Q: The target is an HPt domain-containing protein from Pseudomonas: MDRRGLQAPPEAVALAGMAADDGMLQAVHGASTLPLLEVLGRFMDLAGGDEHAARQLIDSVMAYQRKDLELLRDYQQQQDRQAIARLCHKMAGAACVLKYQTLIASCQQLKDISIDGPWPILAKRAQAVEQALLNLMDICSIAIRDNGPIDLGELPREH

The starting binder is a nanobody, numbered sequentially along its chain: QVKLQESGGGLVQPGESLTLSCAVSVRDFIFYPMGWYRQAPGKQREMVASILLAGRTNYLDSVKGRFTVSRDNTKNTVKLQMNSLKPEDTAIYYCNAETIEGGREYSYWGQGTQVTVSS

A model of the two together, with the target as the first chain:
């Protein structure tokens, strides 16, 4: 298990090198971004070090996350608790492959109360799942935006 | 199709504030990174502020601490609060939405709103 296999996405590294007080860089430097940096490394691991294959994988994962987020919002509006529980199970499985601990944890916390928990609590936990999905989508988008090699170098943490 | 409409521009004196607003007509607003750009006469368009899906922001160095971008996913709006305005902030300000689908970037722009800071 490698908690410090941190690699900065290529686009974030290019942007982060000169902007210590940048709001985007500050958000990326927070403790909540460390799991995201590890996930970027997992894409390269899963692709066997093939940057082209890693980009295709990132693209596919972004599409799945968009679909999952849309379903989660739809099921909440439908008040379909069983569908929410099933979706949490599916998302947690995918998150385990990516080793995205924040999403694993938020999915479990939502699933734990999805069947019979109060709707206001369910909505807050669903928001945490949504936020975890959006965070990964943001990092993935940055990683593939410049069309250059996926550089898993370090994000500037200490300007 | 994504449609963006800016409002809130105007003429102000140095040191004053303005709030720009961008109404975005799109089905899935939450999936669009948003930005504010500006273009002064004779200059290239430059990014002023951006706000990502999860709320991360990025600012042009010369506006940091004075400008604040925010988004409201329930109203499909993006706002730019501009404080301590200076004559060099004079420009047409554009709202921008971007997305990546299938590895390709798509970018959408509003018509722009004029901000003029004169002394």
């Amino acid at each position: 298990m490698d908690r410090r296999g941190l690699q900065a996405p290529p686009e974030a590294v290019a942007l982060a090198g000169m902007a210590a007080d940048d709001g985007m860089l500050q958000a990326v430097h927070g403790a909540s971004t460390l799991p995201l940096l590890e996930v970027l490394g997992r894409f390269m691991d899963l692709a066997g070090g093939d940057e082209h294959a890693a980009r295709q994988l990132i693209d596919s994962v972004m599409a799945y996350q968009r679909k999952d987020l849309e379903l989660l919002r739809d099921y909440q509006q439908q008040q379909d608790r069983q569908a929410i529980a099933r979706l949490c199970h599916k998302m947690a499985g995918a998150a385990c492959v990516l080793k995205y601990q924040t999403l694993i944890a938020s999915c479990q916390q939502l699933k734990d109360i999805s069947i019979d928990g109060p709707w206001p609590i369910l909505a807050k936990r669903a928001q945490a799942v949504e936020q975890a999905l959006l965070n990964l989508m943001d990092i993935c988008s940055i990683a593939i935006r410049d069309n250059g090699p996926i550089d898993l170098g370090e994000l500037p943490r200490e300007h | 199709q994504v449609k963006l409409q800016e409002s809130g521009g105007g003429l102000v004196q140095p040191g004053e504030s303005l709030t720009l607003s961008c109404a975005v007509s799109v089905r899935d607003f939450i999936f669009y990174p948003m930005g504010w750009y500006r273009q002064a006469p004779g200059k290239q368009r430059e990014m002023v502020a951006s706000i990502l899906l999860a709320g991360r922001t990025n600012y042009l160095d010369s506006v940091k601490g004075r400008f604040t971008v925010s988004r409201d996913n329930t109203k499909n709006t993006v706002k730019l609060q501009m404080n301590s305005l200076k004559p060099e902030d004079t420009a047409i300000y554009y709202c921008n939405a971007e997305t990546i689908e299938g590895g390709r970037e798509y970018s959408y722009w509003g018509q722009g709103t004029q901000v003029t800071v004169s002394s």

Where do they meet?

A: On a mostly helical surface. The binder's CDR1 loop lies against target Leu69 and Met137, CDR2 against Leu134 and Asp138, and CDR3 reaches Asp59 and Arg145. All structures and binding outcomes here are computed, not measured.

Q: What do the binder mutations Thr57→Lys in CDR2 and Glu98→Arg in CDR3 do?

A: Thr57 has no steady partner, while Glu98 forms a salt bridge with target Arg145. Predicted binding is stronger, so both mutations carry forward. Arg98 pairs with target Asp22 and touches Met24 and Pro149 in a shifted pose, perhaps outweighing repulsion from Arg145. Lys57 stays unengaged, though neither mutation is tested alone.

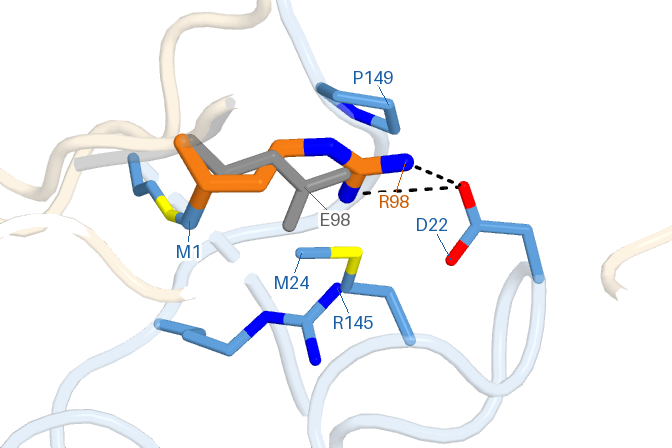
Glu98→Arg near target Asp22 and Arg145, with the old side chain gray, the new orange and target residues blue. In every panel, a dashed line is a polar contact in that particular model; only those that persist from model to model count as bonds in the text.

Q: And Leu53→Ile in CDR2 with Thr99→Gly in CDR3?

A: Leu53 rests against target Leu134 and Asp138; Thr99 has no regular contact. Predicted affinity decreases sharply. Ile53 keeps those partners and adds Met137, but binder Gly103 loses a backbone hydrogen bond to target Asp146. Isoleucine's branching may fit poorly, or glycine may loosen CDR3.

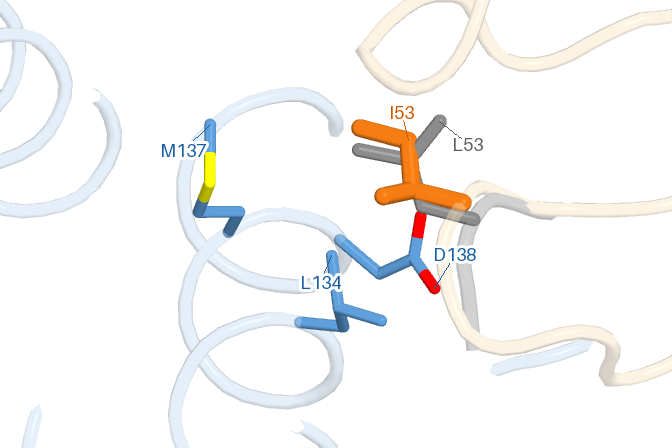
Leu53→Ile beside target Leu134, Met137 and Asp138.

Q: What about Leu52→Lys in CDR2 with Tyr108→Trp in CDR3?

A: Leu52 touches target Asp138, and Tyr108 target Leu152. The modelled interaction gets much weaker. Trp108 keeps its partner, but Lys52 only grazes Asp138, possibly bringing an unpaired charge into the interface.

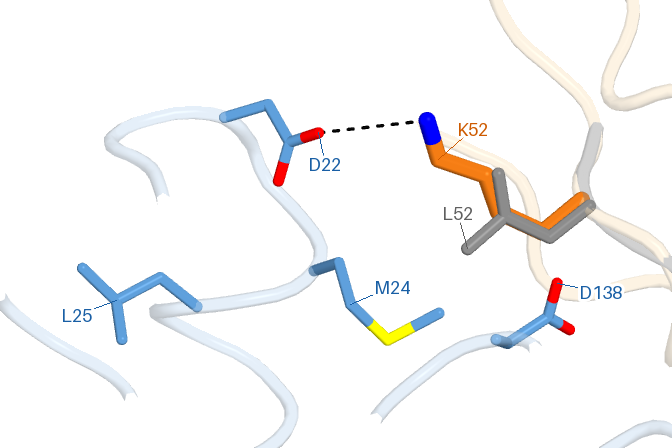
Leu52→Lys near target Met24 and Asp138.

Q: Gly35→Val in CDR1 with Ala54→Lys in CDR2?

A: Gly35 brushes target Met24. Ala54 nestles against target Leu134 and Asn135, its backbone hydrogen-bonding to Gln131 and Asp138. Predicted binding is far weaker. No reliable pose emerges, so crowding by the larger side chains is only a guess.

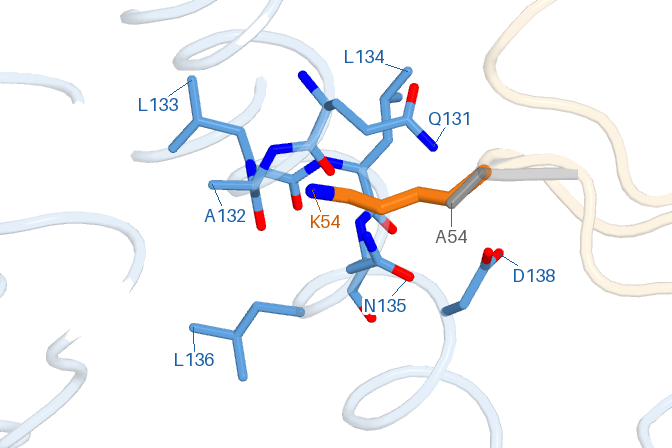
Ala54→Lys overlaid on the earlier pose, near target Gln131, Leu134 and Asn135.

Q: How about Leu53→Phe with Arg104→Gln and Glu105→Phe in CDR3?

A: Leu53 meets target Leu134 and Asp138, and Arg104 target Ile150. Glu105 makes a salt bridge with target Arg145 and a backbone hydrogen bond with Ile150. Predicted affinity decreases greatly. Phe53 reaches further, to target Met62 and Ser141, but Phe105 loses both polar links and Gln104 hardly meets Ile150. Extra packing apparently cannot compensate.

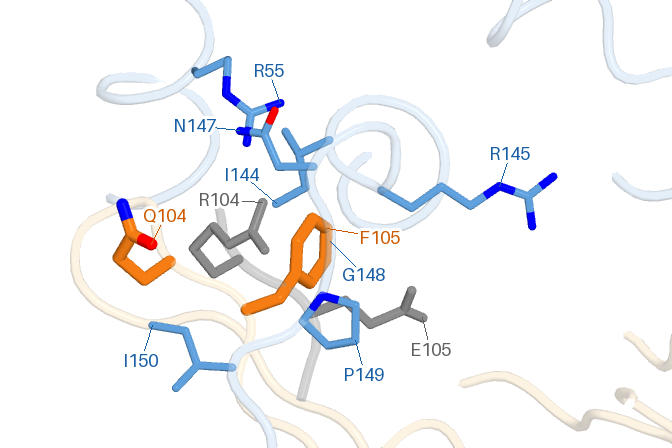
Glu105→Phe and Arg104→Gln near target Arg145, Pro149 and Ile150.

Q: Asp28→Gln and Gly35→Asp, both in CDR1?

A: Asp28 forms a salt bridge with target Arg66, close to Glu70; Gly35 skims target Met24. This variant's predicted binding is much weaker. Gln28 trades the bridge for a hydrogen bond to Glu70, and Asp35 finds no partner. Either the lost pairing or the new charge could be costly.

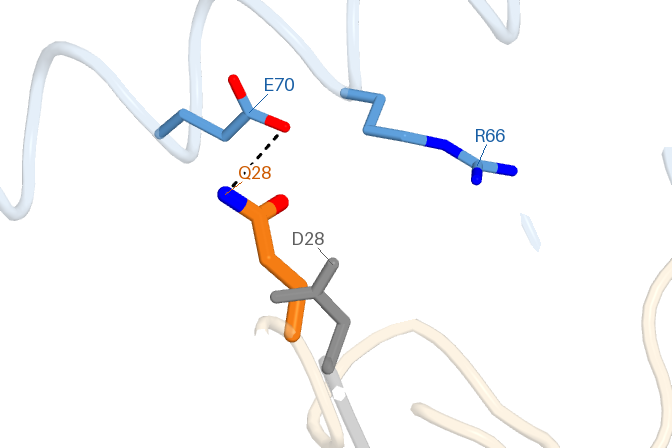
Asp28→Gln beside target Arg66 and Glu70.

Q: What happens with Phe31→Trp in CDR1 and Arg98→Phe?

A: Phe31 sits among target Arg66, Leu69, Glu70 and Met137, while Arg98 pairs with target Asp22. The modelled interaction gets weaker. Trp31 keeps its neighbours and hydrogen-bonds to Glu70, but Phe98, now against target Arg145 and Ile150, gives up the salt bridge, a plausible cause.

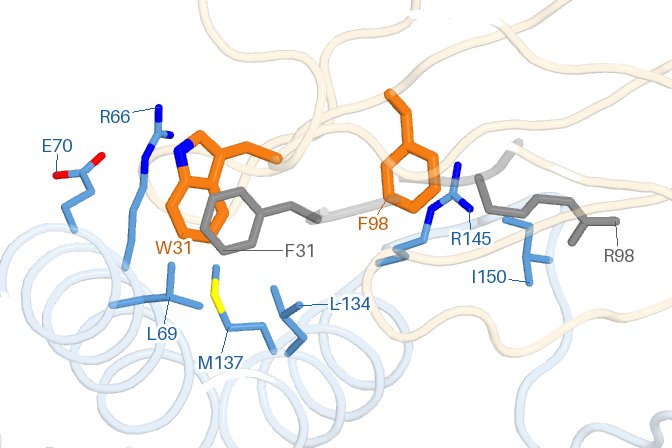
Phe31→Trp and Arg98→Phe with target Leu69, Glu70, Arg145 and Ile150.

Q: Arg56→Tyr in CDR2, plus Gly102→Tyr and Arg104→His in CDR3?

A: Arg56 hydrogen-bonds to target Asn135, Gly102 has no steady partner, and Arg104 touches target Ile150. Predicted affinity decreases steeply. Tyr56 keeps the bond and adds packing, Tyr102 scarcely reaches target Asp59, and His104 loses contact. A disturbed CDR3 may be responsible.

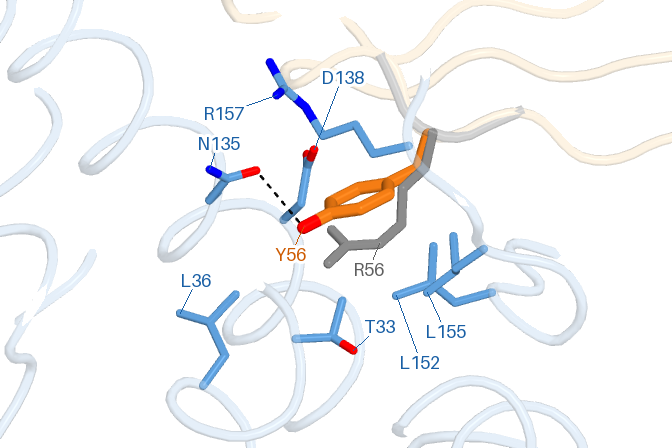
Arg56→Tyr near target Thr33, Asn135 and Asp138.

Q: Pro33→Phe in CDR1, plus Thr99→Ser and Glu101→Arg in CDR3?

A: Pro33 touches target Leu25; the others lack steady contacts. Predicted affinity increases, making this the best design so far, with all three mutations kept. Phe33 spans target Met24, Asp138 and Ser141, and binder Leu52 gains target Met24 and Ala27. Arg101 lies against target Arg66 despite their like charges, and Ser99 stays free. Fuller packing may explain the gain, but no mutation is isolated.

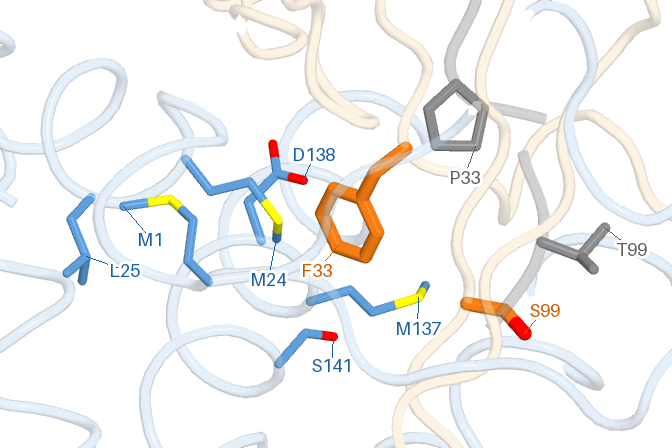
Pro33→Phe and Thr99→Ser with target Met24, Asp138 and Ser141.

Q: From there, Asp28→Asn, Phe31→Leu and Arg101→Lys?

A: Asp28 is now unengaged, Phe31 fills the patch around target Leu69 and Met137, and Arg101 touches target Arg66. Predicted binding is far weaker, with no dependable pose. Leucine may be too small to replace the ring.

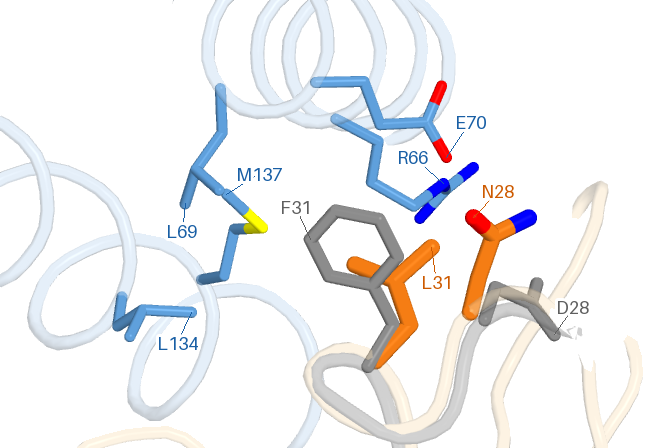
Phe31→Leu and Asp28→Asn overlaid on the earlier pose, near target Arg66, Leu69 and Met137.

Q: And Phe33→Ile with Gly102→Asn?

A: Phe33 covers target Met24, Asp138 and Ser141, and Gly102's backbone now hydrogen-bonds to target Asp59. The modelled interaction gets weaker. Asn102 preserves that bond, but Ile33 reaches only target Met24 and Leu25, suggesting the ring's span matters.

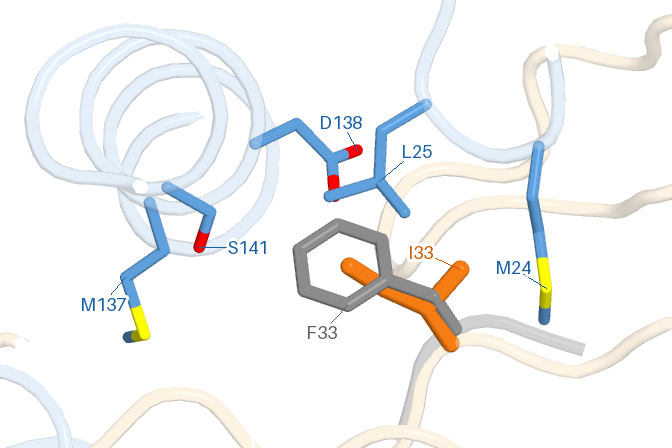
Phe33→Ile near target Met24, Leu25 and Asp138.

Q: What of Leu52→Phe with Gly102→Arg?

A: Leu52 contacts target Met24, Ala27 and Asp138; Gly102 bonds to target Asp59. There is a large decrease in predicted affinity. Phe52 exchanges Ala27 for target Ile142, and Arg102 retains the bond. These contacts do not explain so big a loss.

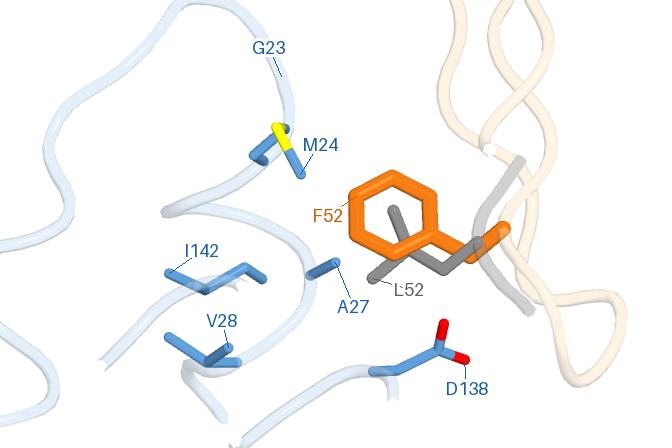
Leu52→Phe among target Met24, Ala27, Asp138 and Ile142.

Q: Leu52→Arg, with Ser107→Asp in CDR3?

A: Leu52 has those same partners, and Ser107 no steady one. Predicted binding is much weaker. The binder docks differently, with Arg52 pairing with target Asp146 and Asp151 and Asp107 unengaged. Leucine's niche probably does not suit a long, charged side chain.

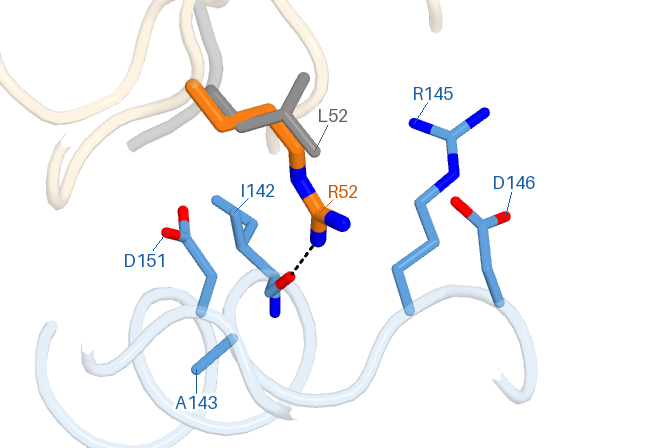
Leu52→Arg near target Ile142, Asp146 and Asp151.

Q: How does Leu53→Ile fare with Arg101→Lys?

A: Leu53 lies against target Leu134 and Asp138, and Arg101 against target Arg66. Predicted affinity decreases. Ile53 keeps its backbone bond to Asp138 but loses the packing there, Lys101 makes only glancing contacts, and binder Phe33 and Leu52 leave target Met24. A looser fit is the likely cost.

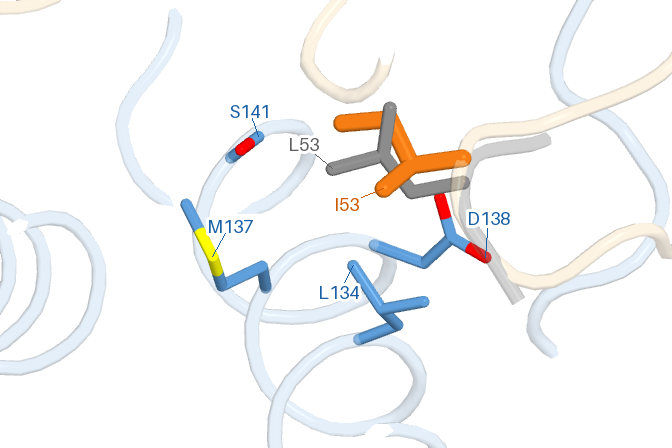
Leu53→Ile beside target Leu134, Asp138 and Ser141.

Q: Phe31→Pro with Gly102→Ser?

A: Phe31 occupies the patch around target Leu69 and Met137, and Gly102 bonds to target Asp59. The modelled interaction gets far weaker, and the pose is uncertain. Proline may both empty that patch and distort CDR1.

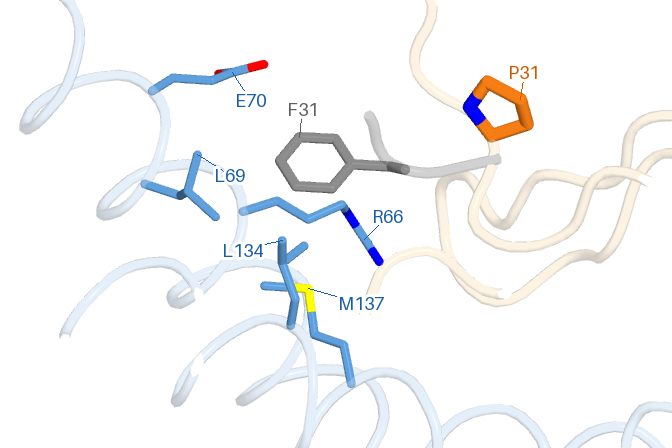
Phe31→Pro overlaid on the earlier pose, near target Leu69, Leu134 and Met137.

Q: Which design is best overall?

A: The one carrying Pro33→Phe, Thr57→Lys, Glu98→Arg, Thr99→Ser and Glu101→Arg. Its interface is confidently modelled, and its predicted binding is far stronger than the starting design's: QVKLQESGGGLVQPGESLTLSCAVSVRDFIFYFMGWYRQAPGKQREMVASILLAGRKNYLDSVKGRFTVSRDNTKNTVKLQMNSLKPEDTAIYYCNARSIRGGREYSYWGQGTQVTVSS

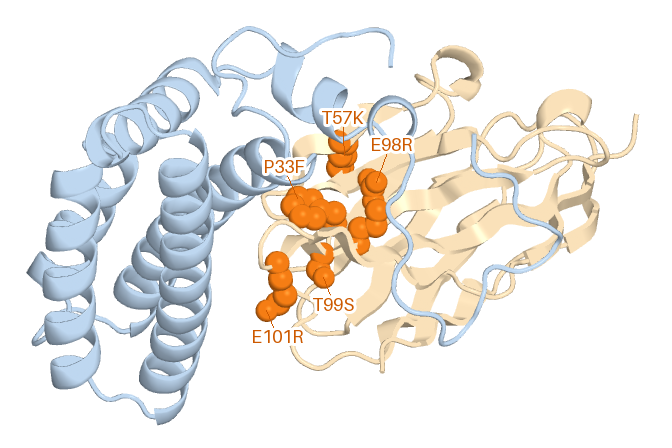
The whole complex, with the target pale blue, the binder pale orange and mutated side chains as orange spheres.

Q: What does this target want from a binder?

A: The predictions favor phenylalanine at binder position 31, against target Leu69 and Met137, and at 33, spanning target Met24 to Ser141. They favor the binder's nonpolar Leu52, Leu53 and small Ala54 around target Asp138, with the backbone supplying hydrogen bonds, and a positive Arg98 facing target Asp22.

Because the mutations come in groups, each preference is an inference. The predictions argue against charge or extra bulk at binder positions 52 and 54, isoleucine or phenylalanine at 53, removing the rings at 31 and 33, and replacing Gly35 or Gly102.